Replacing side chains in a nanobody against FliS

The target is the flagellar protein FliS from Leptolinea, or possibly one domain of it.

Target sequence: MYNQGQVYRKQEVQTATPLHLVIMAYDLAIRSCDQKDMVTALKAVSALRDALDYNYAEIAMNLLALYNWCLDCIRKQEYKQARQTLAELREAWVTIENQMNAPKAHPASTGVSMAVRTA

Starting nanobody: QVQLVESGGSLVQPGGSLRLSCAASGRTEDIINMGWFRQAPGKEREFVAAIGVSDGSANYADSAKGRFTLSRDNTKNTVYLQMNSLKPDDTAVYYCAAVEVRGPRGTFDVKFYWGQGTQVTVSS

The two are predicted to dock like this:
């Protein structure tokens, strides 16, 4: 008989939105900074950078600058600074994800979510 | 303050090549990225390519991938955009941009500096 946790994890992964996948990448990056795991932290932040959708040019360039700054910090083993920036950005994405999942009353916050490639 | 000066824009036939350059001067020590945007008449400014000052990594818009190459001369704070296989759709004013991350610790501000633009025209 299947474990209930395994069923929920499979359904969660198969139905995860592109935005949720972005939030999961932030979580990996933050956790890797906390563990001082440079290789994983660099891979996670680089994946966030590579996923940027430059059709939203101004927002994507802002995020690109912040991700490159985080990568520089991680290479210098300045994990606390990178971690703080990643955590602030993560909370902005979580706020947008919650707004997308709630009954829509105010569609004001779509600009940030459009900076990430969905394809 | 950062000043950006572009050069290299010209008229070229389809399939041709151009090399744009952008020299940064002033207080450049906090510049994180340099790159290129373009704006065709009646359209919004769009991203073309950017390069990280520290690691030299380049990122390209889909329209530029495989045709354009961005490089940087670290000693002169100069970036170059090599544009090959040019198409009429590449016709635009090309703007150099430099991006700075500023602000008190725990709060960051991203500031753009723009050049005056250089015209690229691809016409048969």
């Amino acid at each position: 008989m299947y474990n209930q946790g395994q069923v929920y994890r499979k359904q969660e992964v198969q139905t995860a939105t592109p935005l949720h996948l972005v939030i999961m990448a932030y979580d990996l990056a933050i956790r890797s900074c906390d563990q001082k795991d440079m290789v994983t932290a660099l891979k996670a932040v680089s994946a966030l950078r590579d996923a940027l959708d430059y059709n939203y040019a101004e927002i994507a360039m802002n995020l690109l600058a912040l991700y490159n700054w985080c990568l520089d910090c991680i290479r210098k083993q300045e994990y606390k600074q990178a971690r703080q920036t990643l955590a602030e950005l993560r909370e902005a994405w979580v706020t947008i994800e919650n707004q997308m999942n709630a009954p829509k009353a105010h569609p004001a916050s779509t600009g940030v979510s459009m900076a990430v490639r969905t394809a | 303050q950062v000043q950006l000066v572009e050069s290299g824009g010209s008229l070229v036939q389809p399939g041709g090549s151009l090399r744009l350059s952008c020299a940064a001067s002033g207080r450049t020590e906090d510049i994180i990225n340099m790159g290129w945007f373009r704006q065709a008449p009646g359209k919004e400014r769009e991203f073309v390519a950017a390069i990280g000052v520290s690691d030299g990594s380049a990122n390209y818009a889909d329209s530029a991938k495989g045709r354009f190459t961005l490089s940087r001369d670290n000693t002169k704070n100069t970036v170059y955009l090599q544009m090959n296989s040019l198409k009429p759709d590449d016709t635009a004013v090309y703007y150099c941009a430099a991006v700075e991350v500023r602000g008190p610790r725990g709060t960051f501000d991203v500031k753009f500096y723009w050049g005056q633009g250089t015209q690229v025209t691809v016409s048969s």

The site is mostly helical, with a nonpolar stretch around the target's Met61, Leu64, Ala65, Leu66 and Trp69, and charged residues including Arg49, Asp72 and Arg75. Both chains are numbered sequentially, without an antibody scheme. Every structure here, and every gain, loss or neutral effect, is a computational estimate, not a measurement.

Each variant is compared with its parent, the best design so far. Replacements are always in the binder, and each contact names the binder's residue first and the target's second.

1. Problem: Asn33, in CDR1, packs against Leu64 and Ala65 and hydrogen-bonds to Asn68. Classify the predicted effect of asparagine 33 to threonine on binding as increased, decreased or unchanged. Solution: Greatly increased, and this variant becomes the parent. Thr33 keeps those contacts and adds Met61. Elsewhere, the Thr107 backbone bonds to Glu88 and Phe108 meets Leu89. Threonine probably suits this partly polar spot by offering both a methyl group and a hydroxyl.

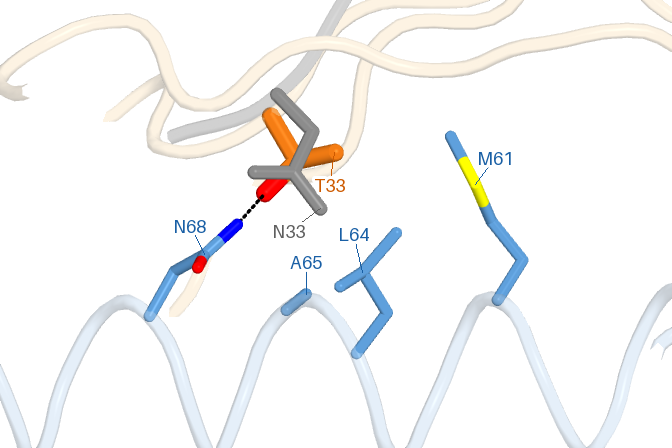
Asparagine 33 to threonine beside the target's Met61, Leu64, Ala65 and Asn68, with the old side chain gray, the new one orange and target residues blue. Throughout, dashed lines are the polar contacts of just the one model drawn; the text counts only contacts that most of the models share.

2. Problem: Gly35, Gly103 and Gly106 graze Met61, Trp69 and Glu88 respectively, while Ser54 hydrogen-bonds to Asp72. Is predicted binding impaired by glycine 35 to leucine, serine 54 to histidine, glycine 103 to valine and glycine 106 to histidine together? Solution: Yes, severely, so the parent stays. Leu35 packs against Met61, Val103 against Trp69 and His54 against Asp72, without the hydrogen bond; His106 only brushes Glu88. Thr33 and Ala50 lose Met61, and Phe47 loses Ala57. The new packing may displace the old, but no single replacement can be blamed.

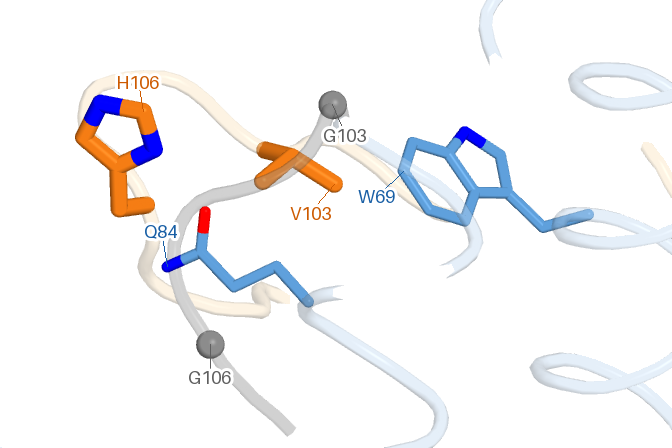
Glycine 106 to histidine and glycine 103 to valine near the target's Trp69 and Gln84, with the old binder laid onto the new pose.

3. Problem: Thr33 touches Met61, Leu64, Ala65 and Asn68, and Ala50 touches Met61. Asp55 forms salt bridges with Arg49 and Arg75, while Ser57 grazes Arg49. Would threonine 33 to isoleucine, alanine 50 to leucine, aspartate 55 to glutamate and serine 57 to aspartate strengthen the modelled grip? Solution: No, it weakens greatly, and the variant is dropped. No reliable pose emerges. Crowding near Met61 is possible, but there are no contacts to confirm it.

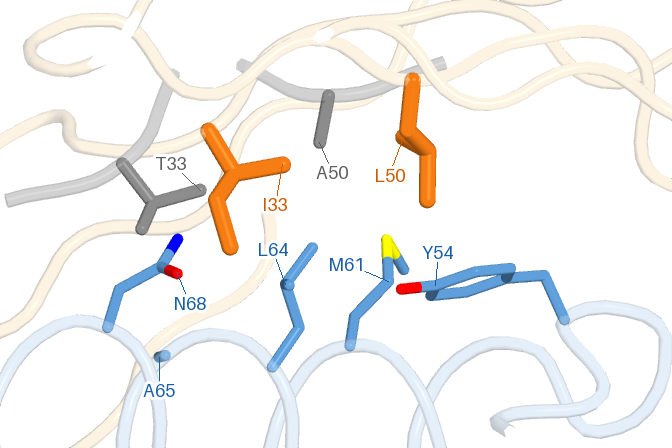
Threonine 33 to isoleucine and alanine 50 to leucine, with the target's Tyr54, Met61, Leu64, Ala65 and Asn68.

4. Problem: Ser57, in CDR2, hardly reaches Arg49. How does serine 57 to threonine change computed binding? Solution: It increases, giving a new parent. Thr57 packs against Arg49, although the Thr107 backbone loses its bond to Glu88. The extra methyl group likely helps a small polar residue reach arginine's long side chain.

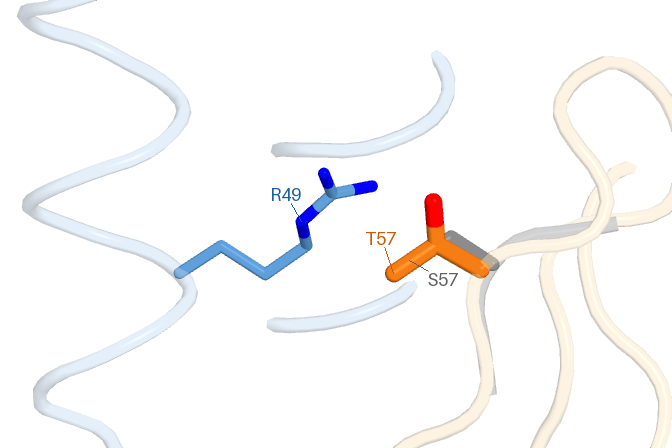
Serine 57 to threonine beside the target's Arg49.

5. Problem: Val110, in CDR3, rests against Leu66. Is predicted binding impaired by valine 110 to tyrosine? Solution: No, it is roughly preserved, and the parent stays. Tyr110 keeps Leu66 and adds packing and a hydrogen bond with Asn62. Phe112 and Trp114 reach Glu58, and Lys65 no longer sits near the like-charged Arg117. The contacts do not explain why these apparent gains bring no benefit.

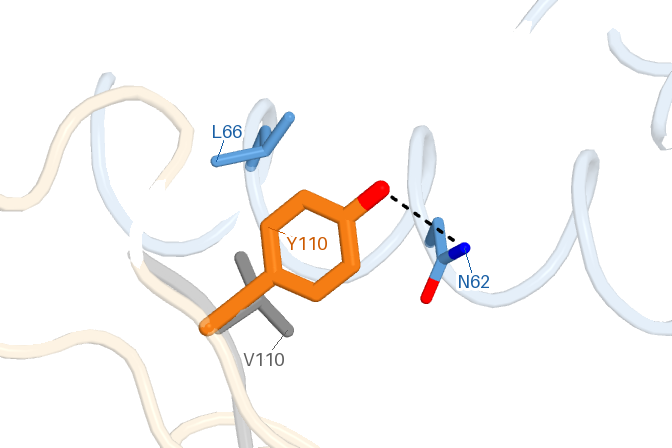
Valine 110 to tyrosine beside the target's Asn62 and Leu66.

6. Problem: Gly52 skims Asn68 and Thr57 lies against Arg49. Val99 covers Met61 and Ala65, and Val101 covers Ala65, Leu66 and Trp69. Would glycine 52 to serine, threonine 57 to phenylalanine, valine 99 to isoleucine and valine 101 to leucine tighten the modelled grip? Solution: No, it becomes far weaker, and the parent stays. The binder cannot be placed with confidence. Every replacement adds bulk, perhaps too much where the valines already meet the helix, but the cause is unresolved.

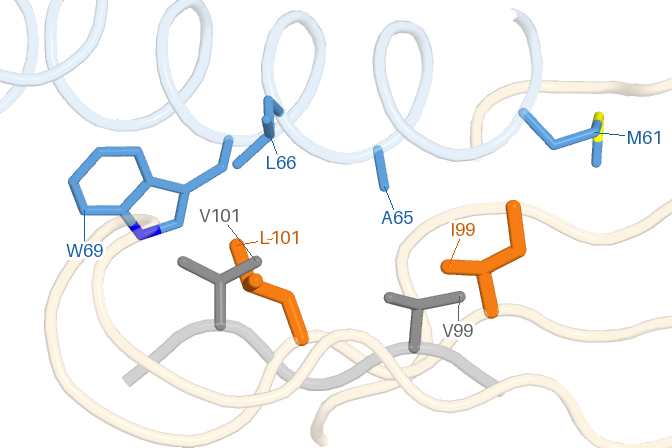
Valine 101 to leucine and valine 99 to isoleucine, with the target's Met61, Ala65, Leu66 and Trp69.

7. Problem: Thr33 sits against Met61, Leu64 and Ala65 and bonds to Asn68; Ser54 bonds to Asp72; Phe112 touches Met61 and Asn62. Classify the predicted effect on binding of threonine 33 to phenylalanine, serine 54 to histidine and phenylalanine 112 to tryptophan. Solution: Sharply decreased, so none is kept. The pose is too uncertain to read. A large ring may not fit threonine's place, though the other replacements could equally be responsible.

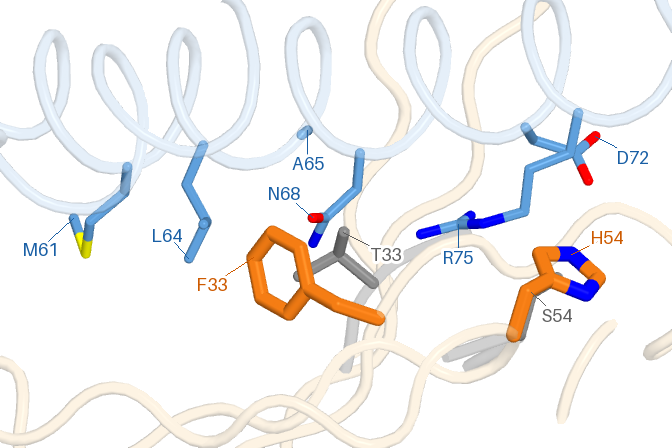
Threonine 33 to phenylalanine and serine 54 to histidine, with the target's Met61, Leu64, Ala65, Asn68, Asp72 and Arg75.

8. Problem: Thr57 packs against Arg49 and Phe108 against Leu89, while Arg105 has no stable partner. Is computed binding impaired by threonine 57 to asparagine, arginine 105 to glycine and phenylalanine 108 to tyrosine? Solution: Not at all; it is enhanced, and all three carry forward. Asn57 keeps Arg49, Gly105 brushes Gln84, and Tyr108 lies against Leu66 and Thr85. CDR3 may settle better with a flexible glycine and a more polar ring, but the credit cannot be divided.

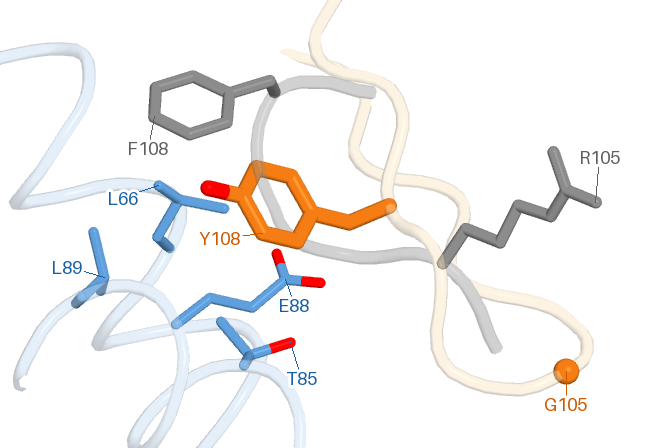
Phenylalanine 108 to tyrosine and arginine 105 to glycine near the target's Leu66, Thr85, Glu88 and Leu89, with the old binder laid onto the new pose.

9. Problem: Pro104, in CDR3, makes no lasting target contact. Would proline 104 to valine strengthen the predicted grip? Solution: No, it stays roughly where it was, and proline remains. Val104 also lacks a partner, which probably explains the tolerance. Nearby, Thr107 gains a hydrogen bond to Glu88 and Tyr108 reaches Trp69, without clear benefit.

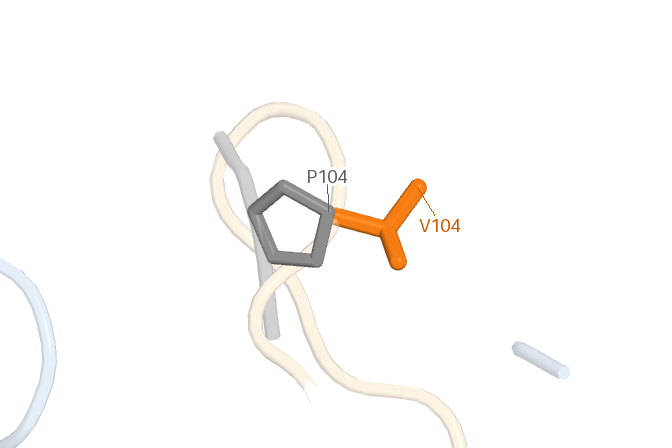
Proline 104 to valine, with the old binder laid onto the new pose and no target residue close enough to draw.

10. Problem: Gly35 grazes Met61 and Gly105 grazes Gln84. Asp55 pairs with Arg49 and Arg75, and Asn59 rests against Tyr54. What happens to modelled binding with glycine 35 to tyrosine, aspartate 55 to valine, asparagine 59 to aspartate and glycine 105 to serine? Solution: It falls steeply, and the parent stays. No dependable pose is found. Valine cannot form salt bridges, so losing Asp55 is a plausible cause, though not an isolated one.

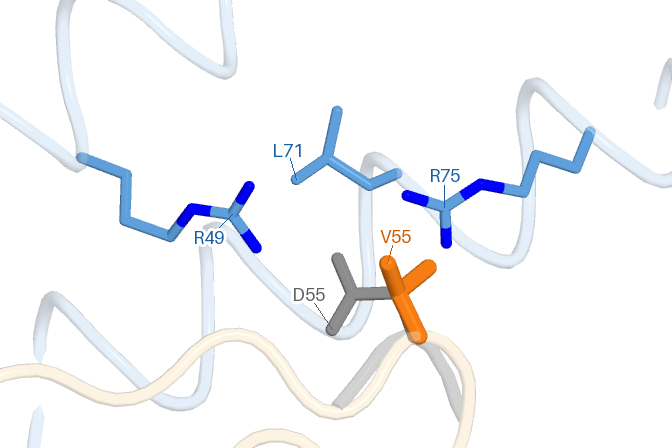
Aspartate 55 to valine near the target's Arg49, Leu71 and Arg75, with the variant laid onto the earlier design's pose.

11. Problem: Gly105 makes only glancing contact with Gln84. Is predicted binding impaired by glycine 105 to aspartate? Solution: No, it holds about steady, and glycine stays. Asp105 finds no consistent partner, so its charge probably faces solvent. Glycine's flexibility thus seems inessential here.

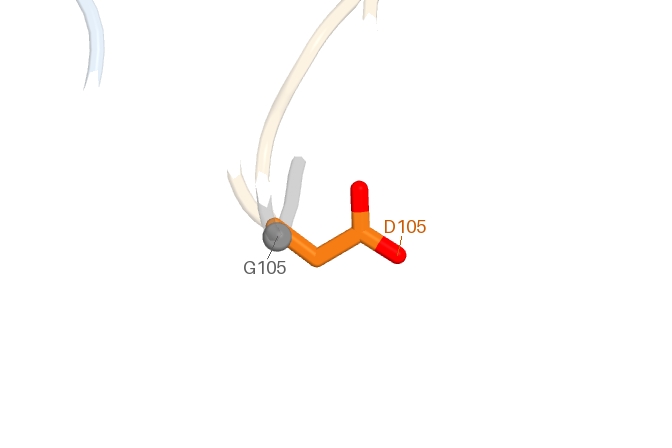
Glycine 105 to aspartate, with no target residue near enough to draw.

12. Problem: Ile32 spans Ala65, Asn68 and Trp69, Ser54 bonds to Asp72, and Gly105 skims Gln84. Would isoleucine 32 to leucine, serine 54 to threonine and glycine 105 to threonine strengthen the computed grip? Solution: No, it weakens greatly, and the variant is set aside. Leu32 retains only Trp69, Thr54 bonds to and packs against Asp72, and Thr105 has no stable contact. Trp114 gains a hydrogen bond to Glu58, but Phe37 loses Glu58 and Phe47 loses Ala57 and Met61. Leucine's different branching may fit the helix less well, although it is not tested alone.

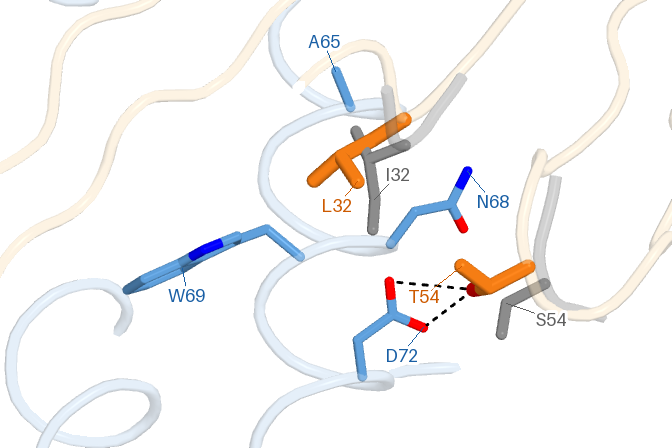
Isoleucine 32 to leucine and serine 54 to threonine, with the target's Ala65, Asn68, Trp69 and Asp72.

13. Problem: Gly35 grazes Met61, and Gly103 grazes Trp69 and Gln81. Val110 touches Leu66, and Phe112 touches Met61 and Asn62. Classify the predicted effect on binding of glycine 35 to tryptophan, glycine 103 to tyrosine, valine 110 to leucine and phenylalanine 112 to lysine. Solution: Increased, and this becomes the parent. Trp35 packs against Tyr54, Ala60, Met61 and Leu64, and Tyr103 against Trp69 and Gln81. Leu110 contacts Asn62, Leu66 and Val116 and forms a backbone-to-backbone hydrogen bond with Ala119. Lys112 keeps Met61 and bonds to Asn62. Elsewhere, Asn59 bonds to Tyr54, Thr107 bonds to Glu88 and Trp114 meets Met61, while Thr33 loses Met61 and its Asn68 bond, and Phe37 loses Glu58. The rings plausibly fill space the glycines leave empty, but the gain belongs to the whole set.

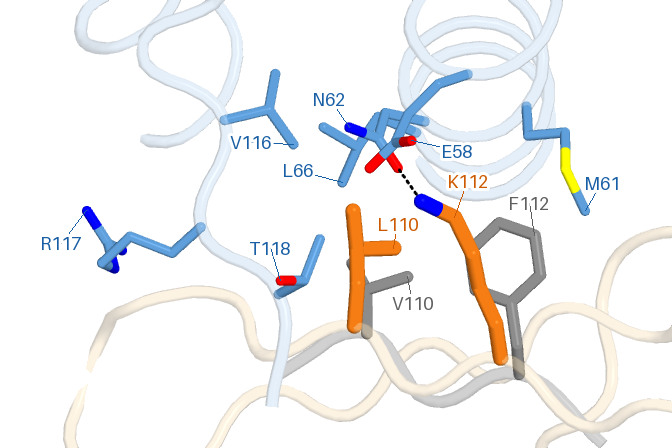
Valine 110 to leucine and phenylalanine 112 to lysine, with target residues including Met61, Asn62, Leu66 and Val116.

14. Problem: Ile32 touches Ala65, Asn68 and Trp69; Thr33 touches Leu64, Ala65 and Asn68; Asp55 pairs with Arg49 and Arg75; Leu110 meets Asn62, Leu66, Val116 and Ala119. Is modelled binding impaired by isoleucine 32 to valine, threonine 33 to leucine, aspartate 55 to glutamate and leucine 110 to phenylalanine? Solution: Yes, badly, so the parent stays. Glu55 keeps the salt bridges and Phe110 adds Arg117 and Thr118, but Val32 and Leu33 lose Asn68. Trp35 loses Tyr54, Ala60 and Leu64, while Phe47 regains Ala57 and Met61, and Ala50 regains Met61. Poorer CDR1 packing probably outweighs the gains.

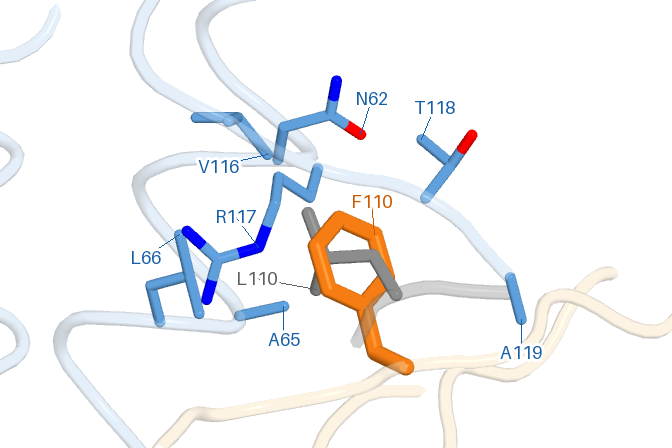
Leucine 110 to phenylalanine, with target residues including Asn62, Leu66, Val116, Arg117 and Thr118.

15. Problem: Tyr108 lies against Leu66, Thr85, Glu88, Val116 and Arg117. Would tyrosine 108 to proline strengthen the predicted grip? Solution: No, it is about the same, and tyrosine stays. Pro108 packs against Leu66 and Trp69, and the Gly106 backbone bonds to Gln84. Ile32 loses Trp69, Thr33 loses Ala65 and Thr107 loses its Glu88 bond. The loop may compensate by resettling, which suggests an aromatic ring is optional here.

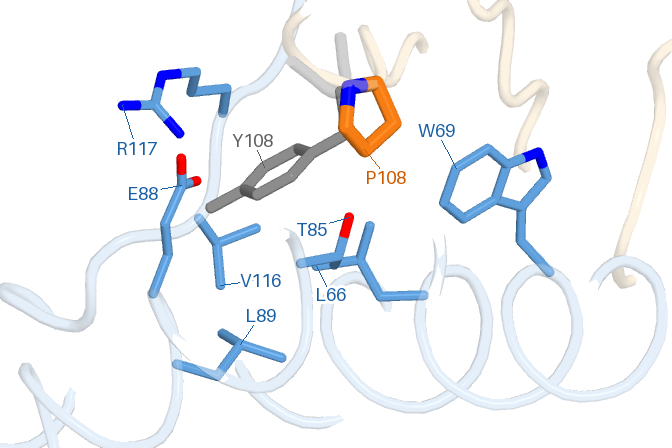
Tyrosine 108 to proline, with target residues including Leu66, Trp69, Thr85 and Glu88.

16. Problem: Ser54, in CDR2, hydrogen-bonds to Asp72. How does serine 54 to isoleucine change computed binding? Solution: It is essentially unchanged, and serine stays. Ile54 packs against Asp72 but has no hydroxyl to bond with it. That bond may be worth little, or the packing may make up for it.

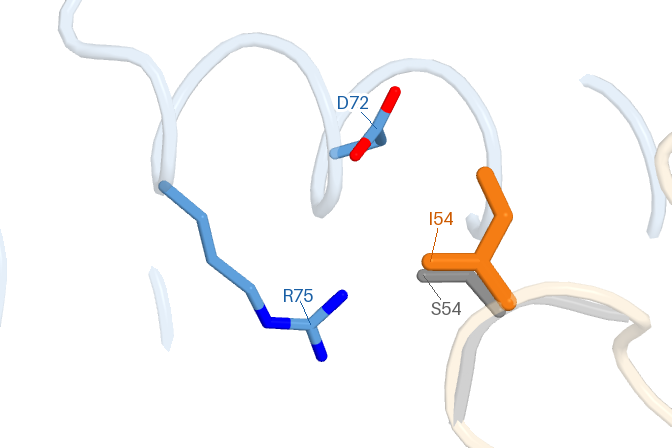
Serine 54 to isoleucine beside the target's Asp72 and Arg75.

The best design overall is variant 13, predicted to bind far better than the start, with a confidently modelled interface. It carries the new residues Thr33, Trp35, Asn57, Tyr103, Gly105, Tyr108, Leu110 and Lys112.

Final nanobody: QVQLVESGGSLVQPGGSLRLSCAASGRTEDIITMWWFRQAPGKEREFVAAIGVSDGNANYADSAKGRFTLSRDNTKNTVYLQMNSLKPDDTAVYYCAAVEVRYPGGTYDLKKYWGQGTQVTVSS

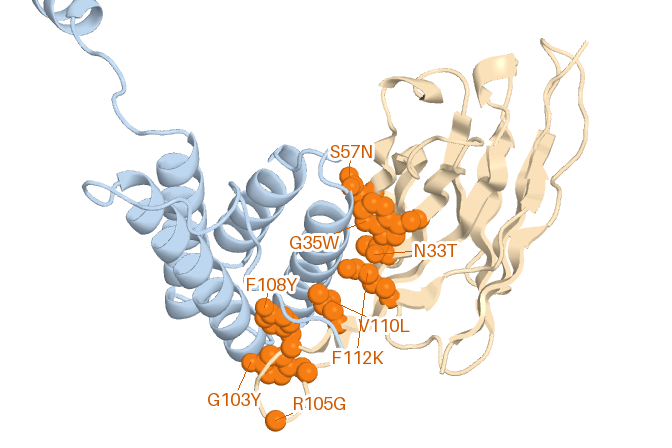
The final complex, with the target pale blue, the binder pale orange and side chains that differ from the start as orange spheres.

The predictions favor close packing along the target's helix from Met61 to Trp69. In the binder, that means compact branched residues at Ile32, Thr33, Val99 and Val101, with threonine 33 the clearest single gain. Trp35 and Tyr103 extend the packing, Leu110 reaches the target's tail, and Lys112 bonds to its Asn62, though these four are supported only as a group. Framework residues Phe37, Phe47 and Trp114 complete the surface.

At the charged edge, the predictions favor keeping an acid at binder position 55 facing the target's Arg49 and Arg75, and a modest polar side chain, threonine or asparagine, at 57. Binder positions 54, 104, 105 and 108 each tolerate a very different residue without a predicted gain. They argue against combinations that put larger hydrophobic residues at 33, 99 or 101, reshape Ile32 or remove the charge at 55, and against adding contacts at the cost of the central packing.